# Designing a helical minibinder against a translation elongation factor-like protein

The site on this translation elongation factor-like protein poses a problem of mixed chemistry. Its strands and loops expose aromatic and small hydrophobic side chains alongside acidic and basic ones, so a binder has to cover a greasy surface while accommodating charges of both signs. All structures and binding outcomes here are computational predictions, and none comes from an assay.

Target sequence, possibly one domain of the protein: MAGDITHYFPKVKAAVFKCRVPLAIGDAVWVKGRNTDFRQTVGSMQIDRRPIERAVKGQEIGLEVFKDVHEGDGIYLAKT

Starting 93-residue binder: MSVKEIIEELKEEYAELEGKEKAEKDFRKILEAKTLKEFIEALKKLSRLANILIGFFKKKYDLNDPENKEFLERLERIDKRVEKLIKELEKLQ

Modelled complex:
Amino acid sequence: MAGDITHYFPKVKAAVFKCRVPLAIGDAVWVKGRNTDFRQTVGSMQIDRRPIERAVKGQEIGLEVFKDVHEGDGIYLAKT
Amino acid sequence: MSVKEIIEELKEEYAELEGKEKAEKDFRKILEAKTLKEFIEALKKLSRLANILIGFFKKKYDLNDPENKEFLERLERIDKRVEKLIKELEKLQ
């Protein structure tokens, strides 16, 4: 599990979570929750107003999502 | 600006982008804080959320549109005041 979504900004489609594993631009992720089930690549991540290309364990980041998500949805690395 | 005025202004700018209902939800912990430590922690979380929102707003919205540019300037101004307030409150611990 890469993280649990703790916040979602629907107008900018950004999901906020604390990383449990490293993430990088281009990684495949699976977003899964009660009413959520889709895959996407990591295309945009931000921390402290700044775009980042890599996130490490412990960082709270914003990830751009292609579909709406909900607080409590899980994010999983689809490839290692 | 007073502490109350800073928090209300941040909530108003946040609500313009995310809606009143979401702003009420996200600002609830500030209103329910019972200790200075709880208040600072809630304020820090709001500041981290605002910083992520600002970054994505800059990426996704046309900043040549004067309405978007003016909104971003207001949001950044109040977010800086919040960051300063956090540092001042931490001195009281």

Binder helix 3 supplies most of the starting interface. Its L49, I52, L53 and F56 cover a patch that includes target F9, V12, A14, V16 and G62, while binder helices 1 and 2 approach target H7 and F9. Salt bridges join binder K25, R48 and D79 to target E71, E60 and R49, respectively. Each variant is made from, and compared with, the current lead, which is initially this design.

## 1. R48Y

The R48Y variant shows essentially unchanged predicted binding. On binder helix 3, arginine forms a salt bridge with target E60. Tyrosine instead lies against target D48 and E60 and hydrogen-bonds to the E60 backbone. The two arrangements appear to be worth about the same, and R48 stays.

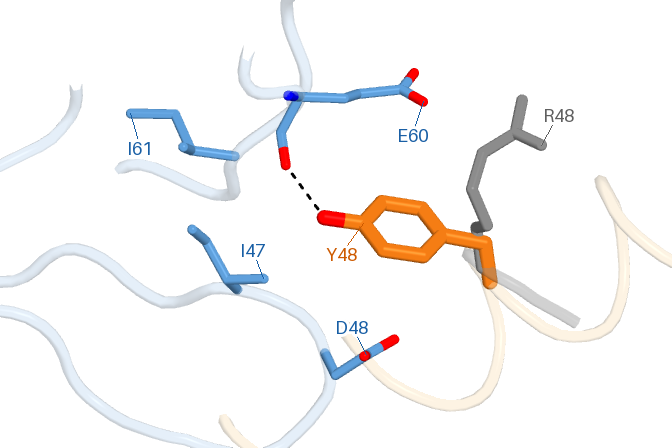
R48Y beside target I47, D48, E60 and I61, with the old side chain gray, the new one orange and target residues blue. Throughout, dashed lines are the polar contacts of just the one model drawn; the description keeps to bonds found in a majority of the models.

## 2. E76M

Our model estimates that E76M does not appreciably change binding. Glutamate and methionine at this helix 4 position both only graze target R49, which may be why removing the charge matters little. The edit is not kept.

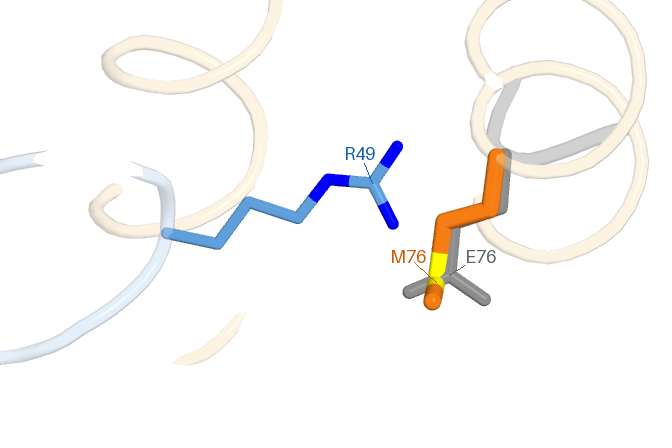
E76M near target R49.

## 3. I52V/F56N

I52V/F56N versus the current lead: predicted to be far weaker. In the lead, binder I52 rests on target V16, I61 and G62, and binder F56 spans target V12, A14, Q46 and G62 through E64. The variant cannot be placed reliably, so its contacts are unknown. Shortening one helix 3 side chain and making the other small and polar probably strips the hydrophobic center, though the blame cannot be divided. Both edits are dropped.

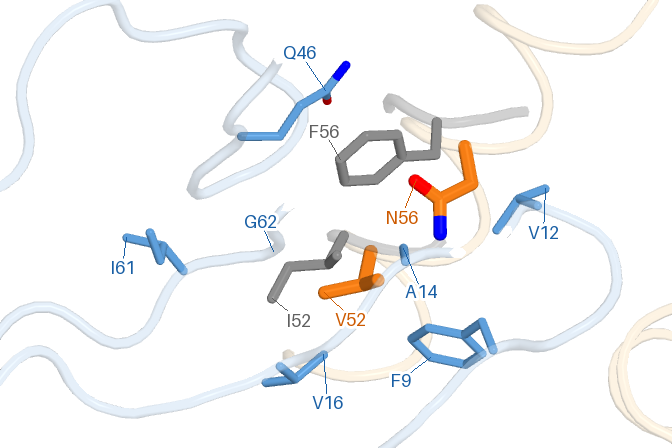
I52V/F56N laid onto the earlier design's pose, with target F9, V12, A14, V16, Q46, I61 and G62.

## 4. L49M/G55K

The L49M/G55K form of the binder is expected to grip the target less tightly. On helix 3, methionine keeps leucine's contacts with target H7 and F9 but loses V16. Lysine lies along target Q46 and R49, without the hydrogen bond that the glycine backbone makes to Q46. Poorer hydrophobic fit, the missing bond or a positive charge beside an arginine could each contribute. Neither edit is retained.

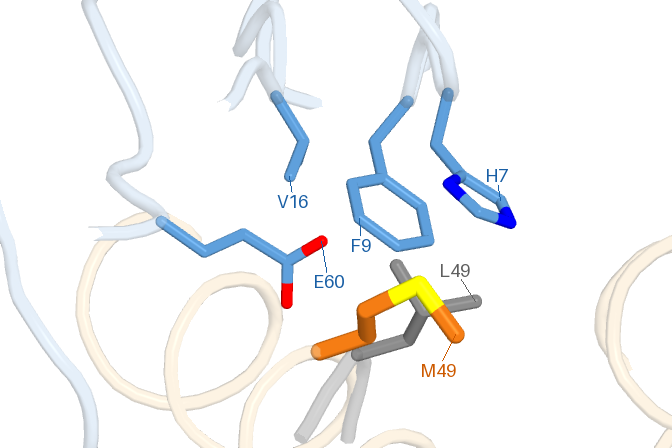
L49M among target H7, F9, V16 and E60.

## 5. D26T/N51W

The D26T/N51W variant shows about the same computed binding as the current lead. On helix 2, threonine gives up aspartate's hydrogen bond to target H7 but removes a negative charge near target E71. On helix 3, tryptophan sits against target D48 and R49, as asparagine does, but lacks its hydrogen bond to R49. Gains and losses may cancel, and the lead is unchanged.

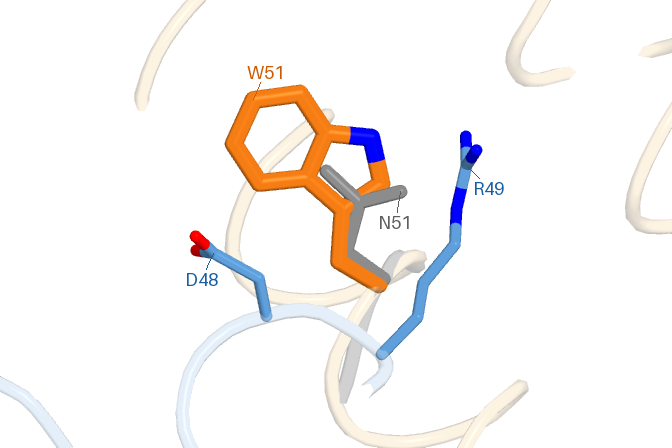
N51W beside target D48 and R49.

## 6. K20I

Our model estimates that K20I boosts binding greatly. Neither residue at this helix 2 position makes lasting contact with the target, so direct contacts do not explain the result.

Elsewhere, binder F56 gains target M45, binder F57 replaces L17 against target K11, and binder D26 is no longer close to the like charge of target E71, although binder K58 now nears target R49. Isoleucine may alter how the helices settle together and present their binding face. This variant becomes the current lead.

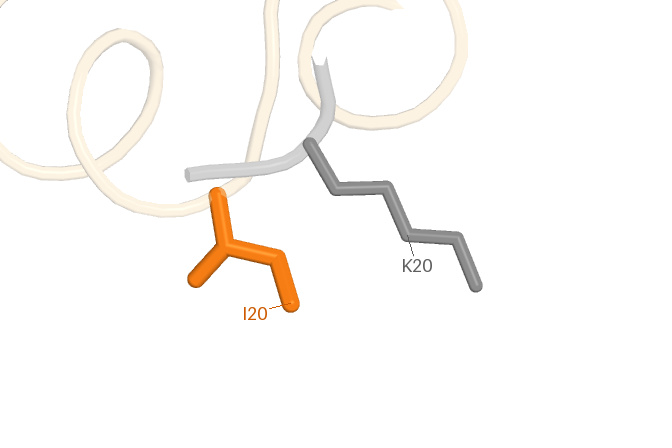
K20I, with no target residue close enough to be drawn.

## 7. E18S

E18S versus the current lead: weaker in the prediction. Glutamate on helix 1 only brushes target F9 and K11, whereas serine settles against F9. Binder I20 also reaches target H7 and F9, but binder K22 loses its contact with F9 and its hydrogen bond to the target Y8 backbone. Serine favors helices less than glutamate does and may unsettle this corner of the binder. E18 stays.

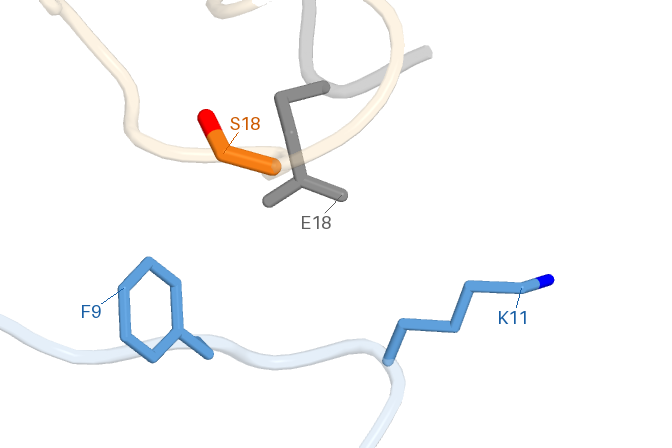
E18S near target F9 and K11.

## 8. F71M

The F71M form is predicted to hold the target less tightly. The phenylalanine on helix 4 leans on target K11, while methionine finds no consistent partner. Binder F57 also loses target K11 and V12, and binder Y61 loses K11. This suggests that the ring supports an aromatic cluster around that target loop, and F71 is retained.

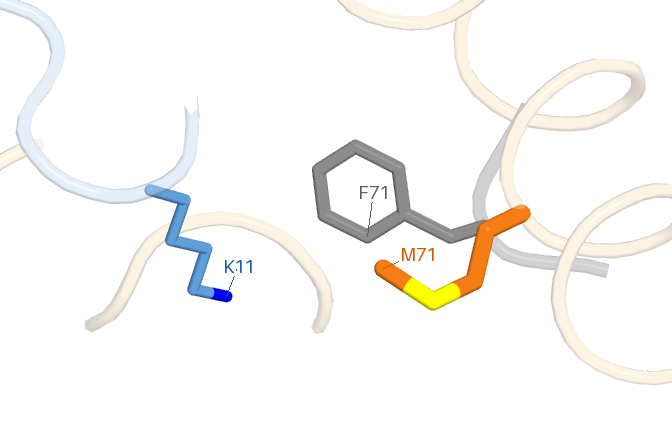
F71M near target K11.

## 9. E16Q/L53Y

The E16Q/L53Y variant shows improved predicted binding. Position 16, on helix 1, has no persistent target contact before or after. On helix 3, tyrosine preserves leucine's contacts with target F9 and V12 and adds K11. Binder N51 gains a backbone-to-backbone hydrogen bond with target R49, while binder K60 loses its salt bridge to target E64 and its hydrogen bond to the V12 backbone.

A broad ring plausibly suits a surface made of phenylalanine, valine and the hydrocarbon stem of lysine, but neither edit is tested alone. Both join K20I in the current lead.

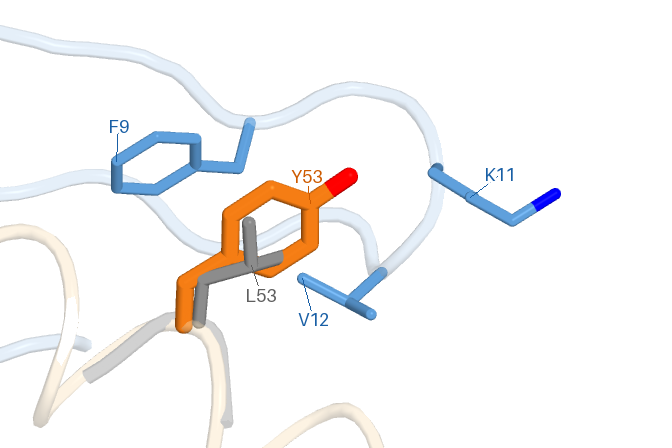
L53Y against target F9, K11 and V12.

## 10. E18S

Our model estimates that E18S, made on this lead, diminishes binding sharply. Binder E18 now has no stable target contact, and serine only skims target H7 and F9. Binder Y14 gains a hydrogen bond to H7, but binder K25 loses its salt bridge to target E71 and binder K45 its close fit against target E60. The cost seems to come indirectly, through a shift in how the binder sits. The edit is dropped.

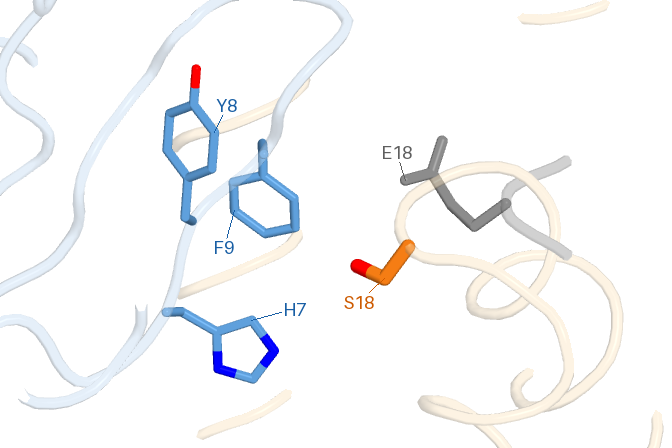
E18S with target H7, Y8 and F9, the old binder laid onto the new pose.

## 11. E18S/K29R

E18S/K29R versus the current lead: computed to be much weaker. Serine hydrogen-bonds to target H7, while position 29 on helix 2 stays unengaged as either lysine or arginine. Binder L49 loses target F9, and binder N51 loses its backbone bond to target R49. The new bond apparently cannot make up for disturbance elsewhere, and neither edit is kept.

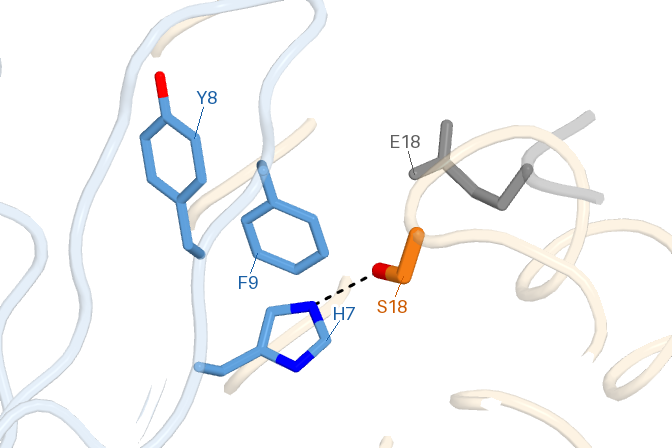
E18S from E18S/K29R with target H7, Y8 and F9, the old binder laid onto the new pose.

## 12. Y14F/K37E

The Y14F/K37E form is modelled as gripping the target less tightly. Position 14 on helix 1 loses its faint contact with target F9, and the charge reversal on helix 3 falls at a position with no regular target partner. Binder Y53 loses target K11, and binder F56 loses target S44. This variant alone cannot say which edit is responsible, and both are set aside.

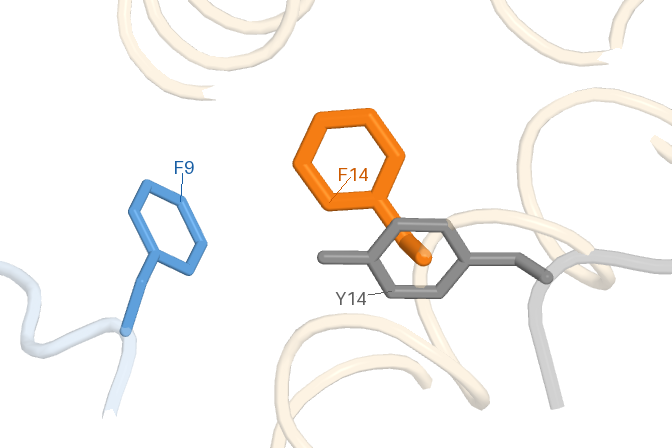
Y14F from Y14F/K37E near target F9.

## 13. Y14F

The Y14F variant shows reduced predicted binding, so removing the hydroxyl carries a cost even without K37E. Both rings make only glancing contact with target F9. As in the paired variant, binder Y53 loses target K11 and binder K25 no longer rests against target E71. The hydroxyl may help position the binder's helices, and Y14 stays.

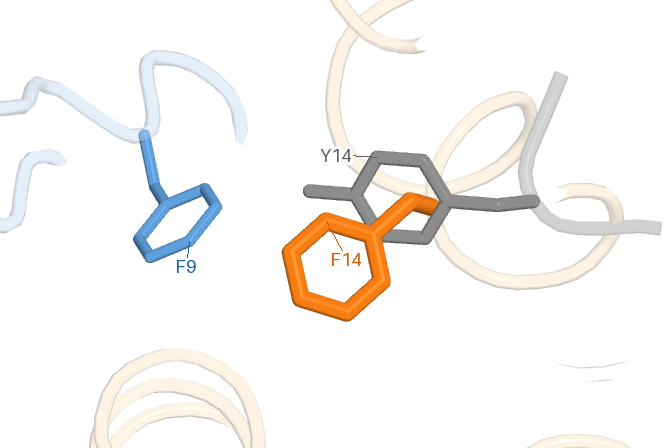
Y14F alone near target F9.

## 14. F71M

Our model estimates that F71M diminishes binding on this lead too. Methionine keeps the contact with target K11 this time, yet binder Y53 and F57 both lose theirs. F57 parts from K11 in both F71M variants, which supports the inference that the rigid ring organizes its neighbors. The edit is not carried forward.

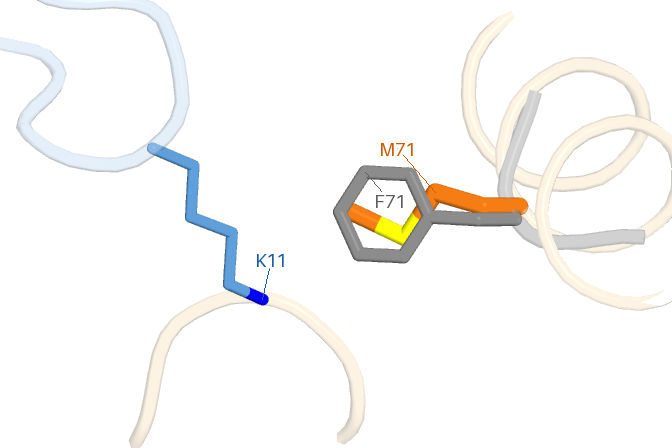
F71M beside target K11.

## 15. A15Y

A15Y versus the current lead: predicted to be far weaker. Neither residue at this helix 1 position engages the target consistently. Binder L49 loses target F9 while binder K60 regains its salt bridge to target E64, changes that hardly explain so large a drop. The bulky ring may disturb the binder's own fold. A15 stays.

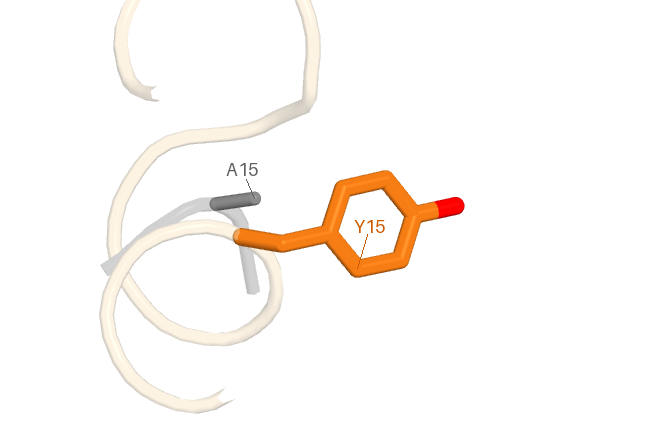
A15Y, with no target residue close enough to be drawn.

## 16. E18S/A33L

The E18S/A33L form is expected to grip the target much less tightly. Serine hydrogen-bonds to target H7, and loop position 33 has no lasting target contact with either side chain. Binder K25 and K45 lose contacts with target E71 and E60, as in variant 10, so E18S could account for the outcome by itself. Both edits are dropped.

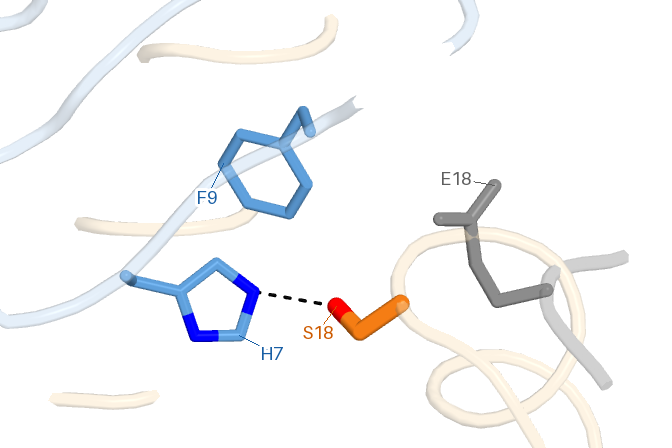
E18S from E18S/A33L with target H7 and F9, the old binder laid onto the new pose.

## 17. K11Y/E18S

The K11Y/E18S variant shows greatly reduced predicted binding. Binder position 11, on helix 1, remains without a steady partner, and serine just grazes target F9. Binder K22 gains target H7 and E71, but binder F56 loses target S44 and binder F57 loses target K11. Every E18S variant fares worse whatever the serine touches, which points to a structural role for the glutamate. Neither edit is kept.

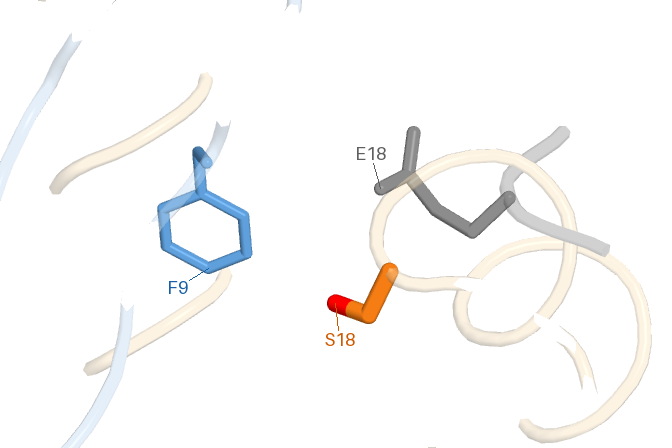
E18S from K11Y/E18S near target F9.

## The final design

The best design is variant 9, which carries E16Q/K20I/L53Y. It is predicted to bind far better than the start, and its interface is modelled with confidence.

Final sequence: MSVKEIIEELKEEYAQLEGIEKAEKDFRKILEAKTLKEFIEALKKLSRLANIYIGFFKKKYDLNDPENKEFLERLERIDKRVEKLIKELEKLQ

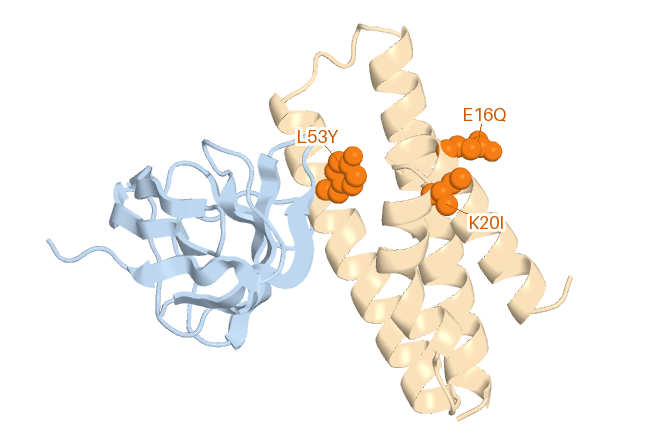
The final complex, with the target pale blue, the binder pale orange and side chains that differ from the start as orange spheres.

## What this target wants from a binder

The predictions favor a large hydrophobic face on binder helix 3: L49 over target H7, F9 and V16, I52 over target V16, I61 and G62, and an aromatic F56 across the neighboring strands. Binder G55 adds a backbone hydrogen bond to target Q46. Around target K11 and V12, they favor an aromatic cluster of binder Y53, F57, Y61 and F71, although Y53 is tested only together with Q16.

At the rim, binder K25 pairs with target E71, binder K45 and R48 with target E60, binder K59 with target E64, and binder E76 and D79 with target R49. Parts of this rim look tolerant, since R48Y and E76M are about neutral on the starting design. Among positions with little direct contact, the predictions prefer isoleucine at 20, glutamate at 18, alanine at 15 and tyrosine at 14, possibly because these shape the binder itself.

The predictions disfavor shrinking the hydrophobic center and making it polar with I52V/F56N, the L49M/G55K pair, and methionine in place of the ring at 71. On helix 1, they argue against a bulky tyrosine at 15, loss of the hydroxyl at 14, and serine at 18, even where it gains a hydrogen bond to the target.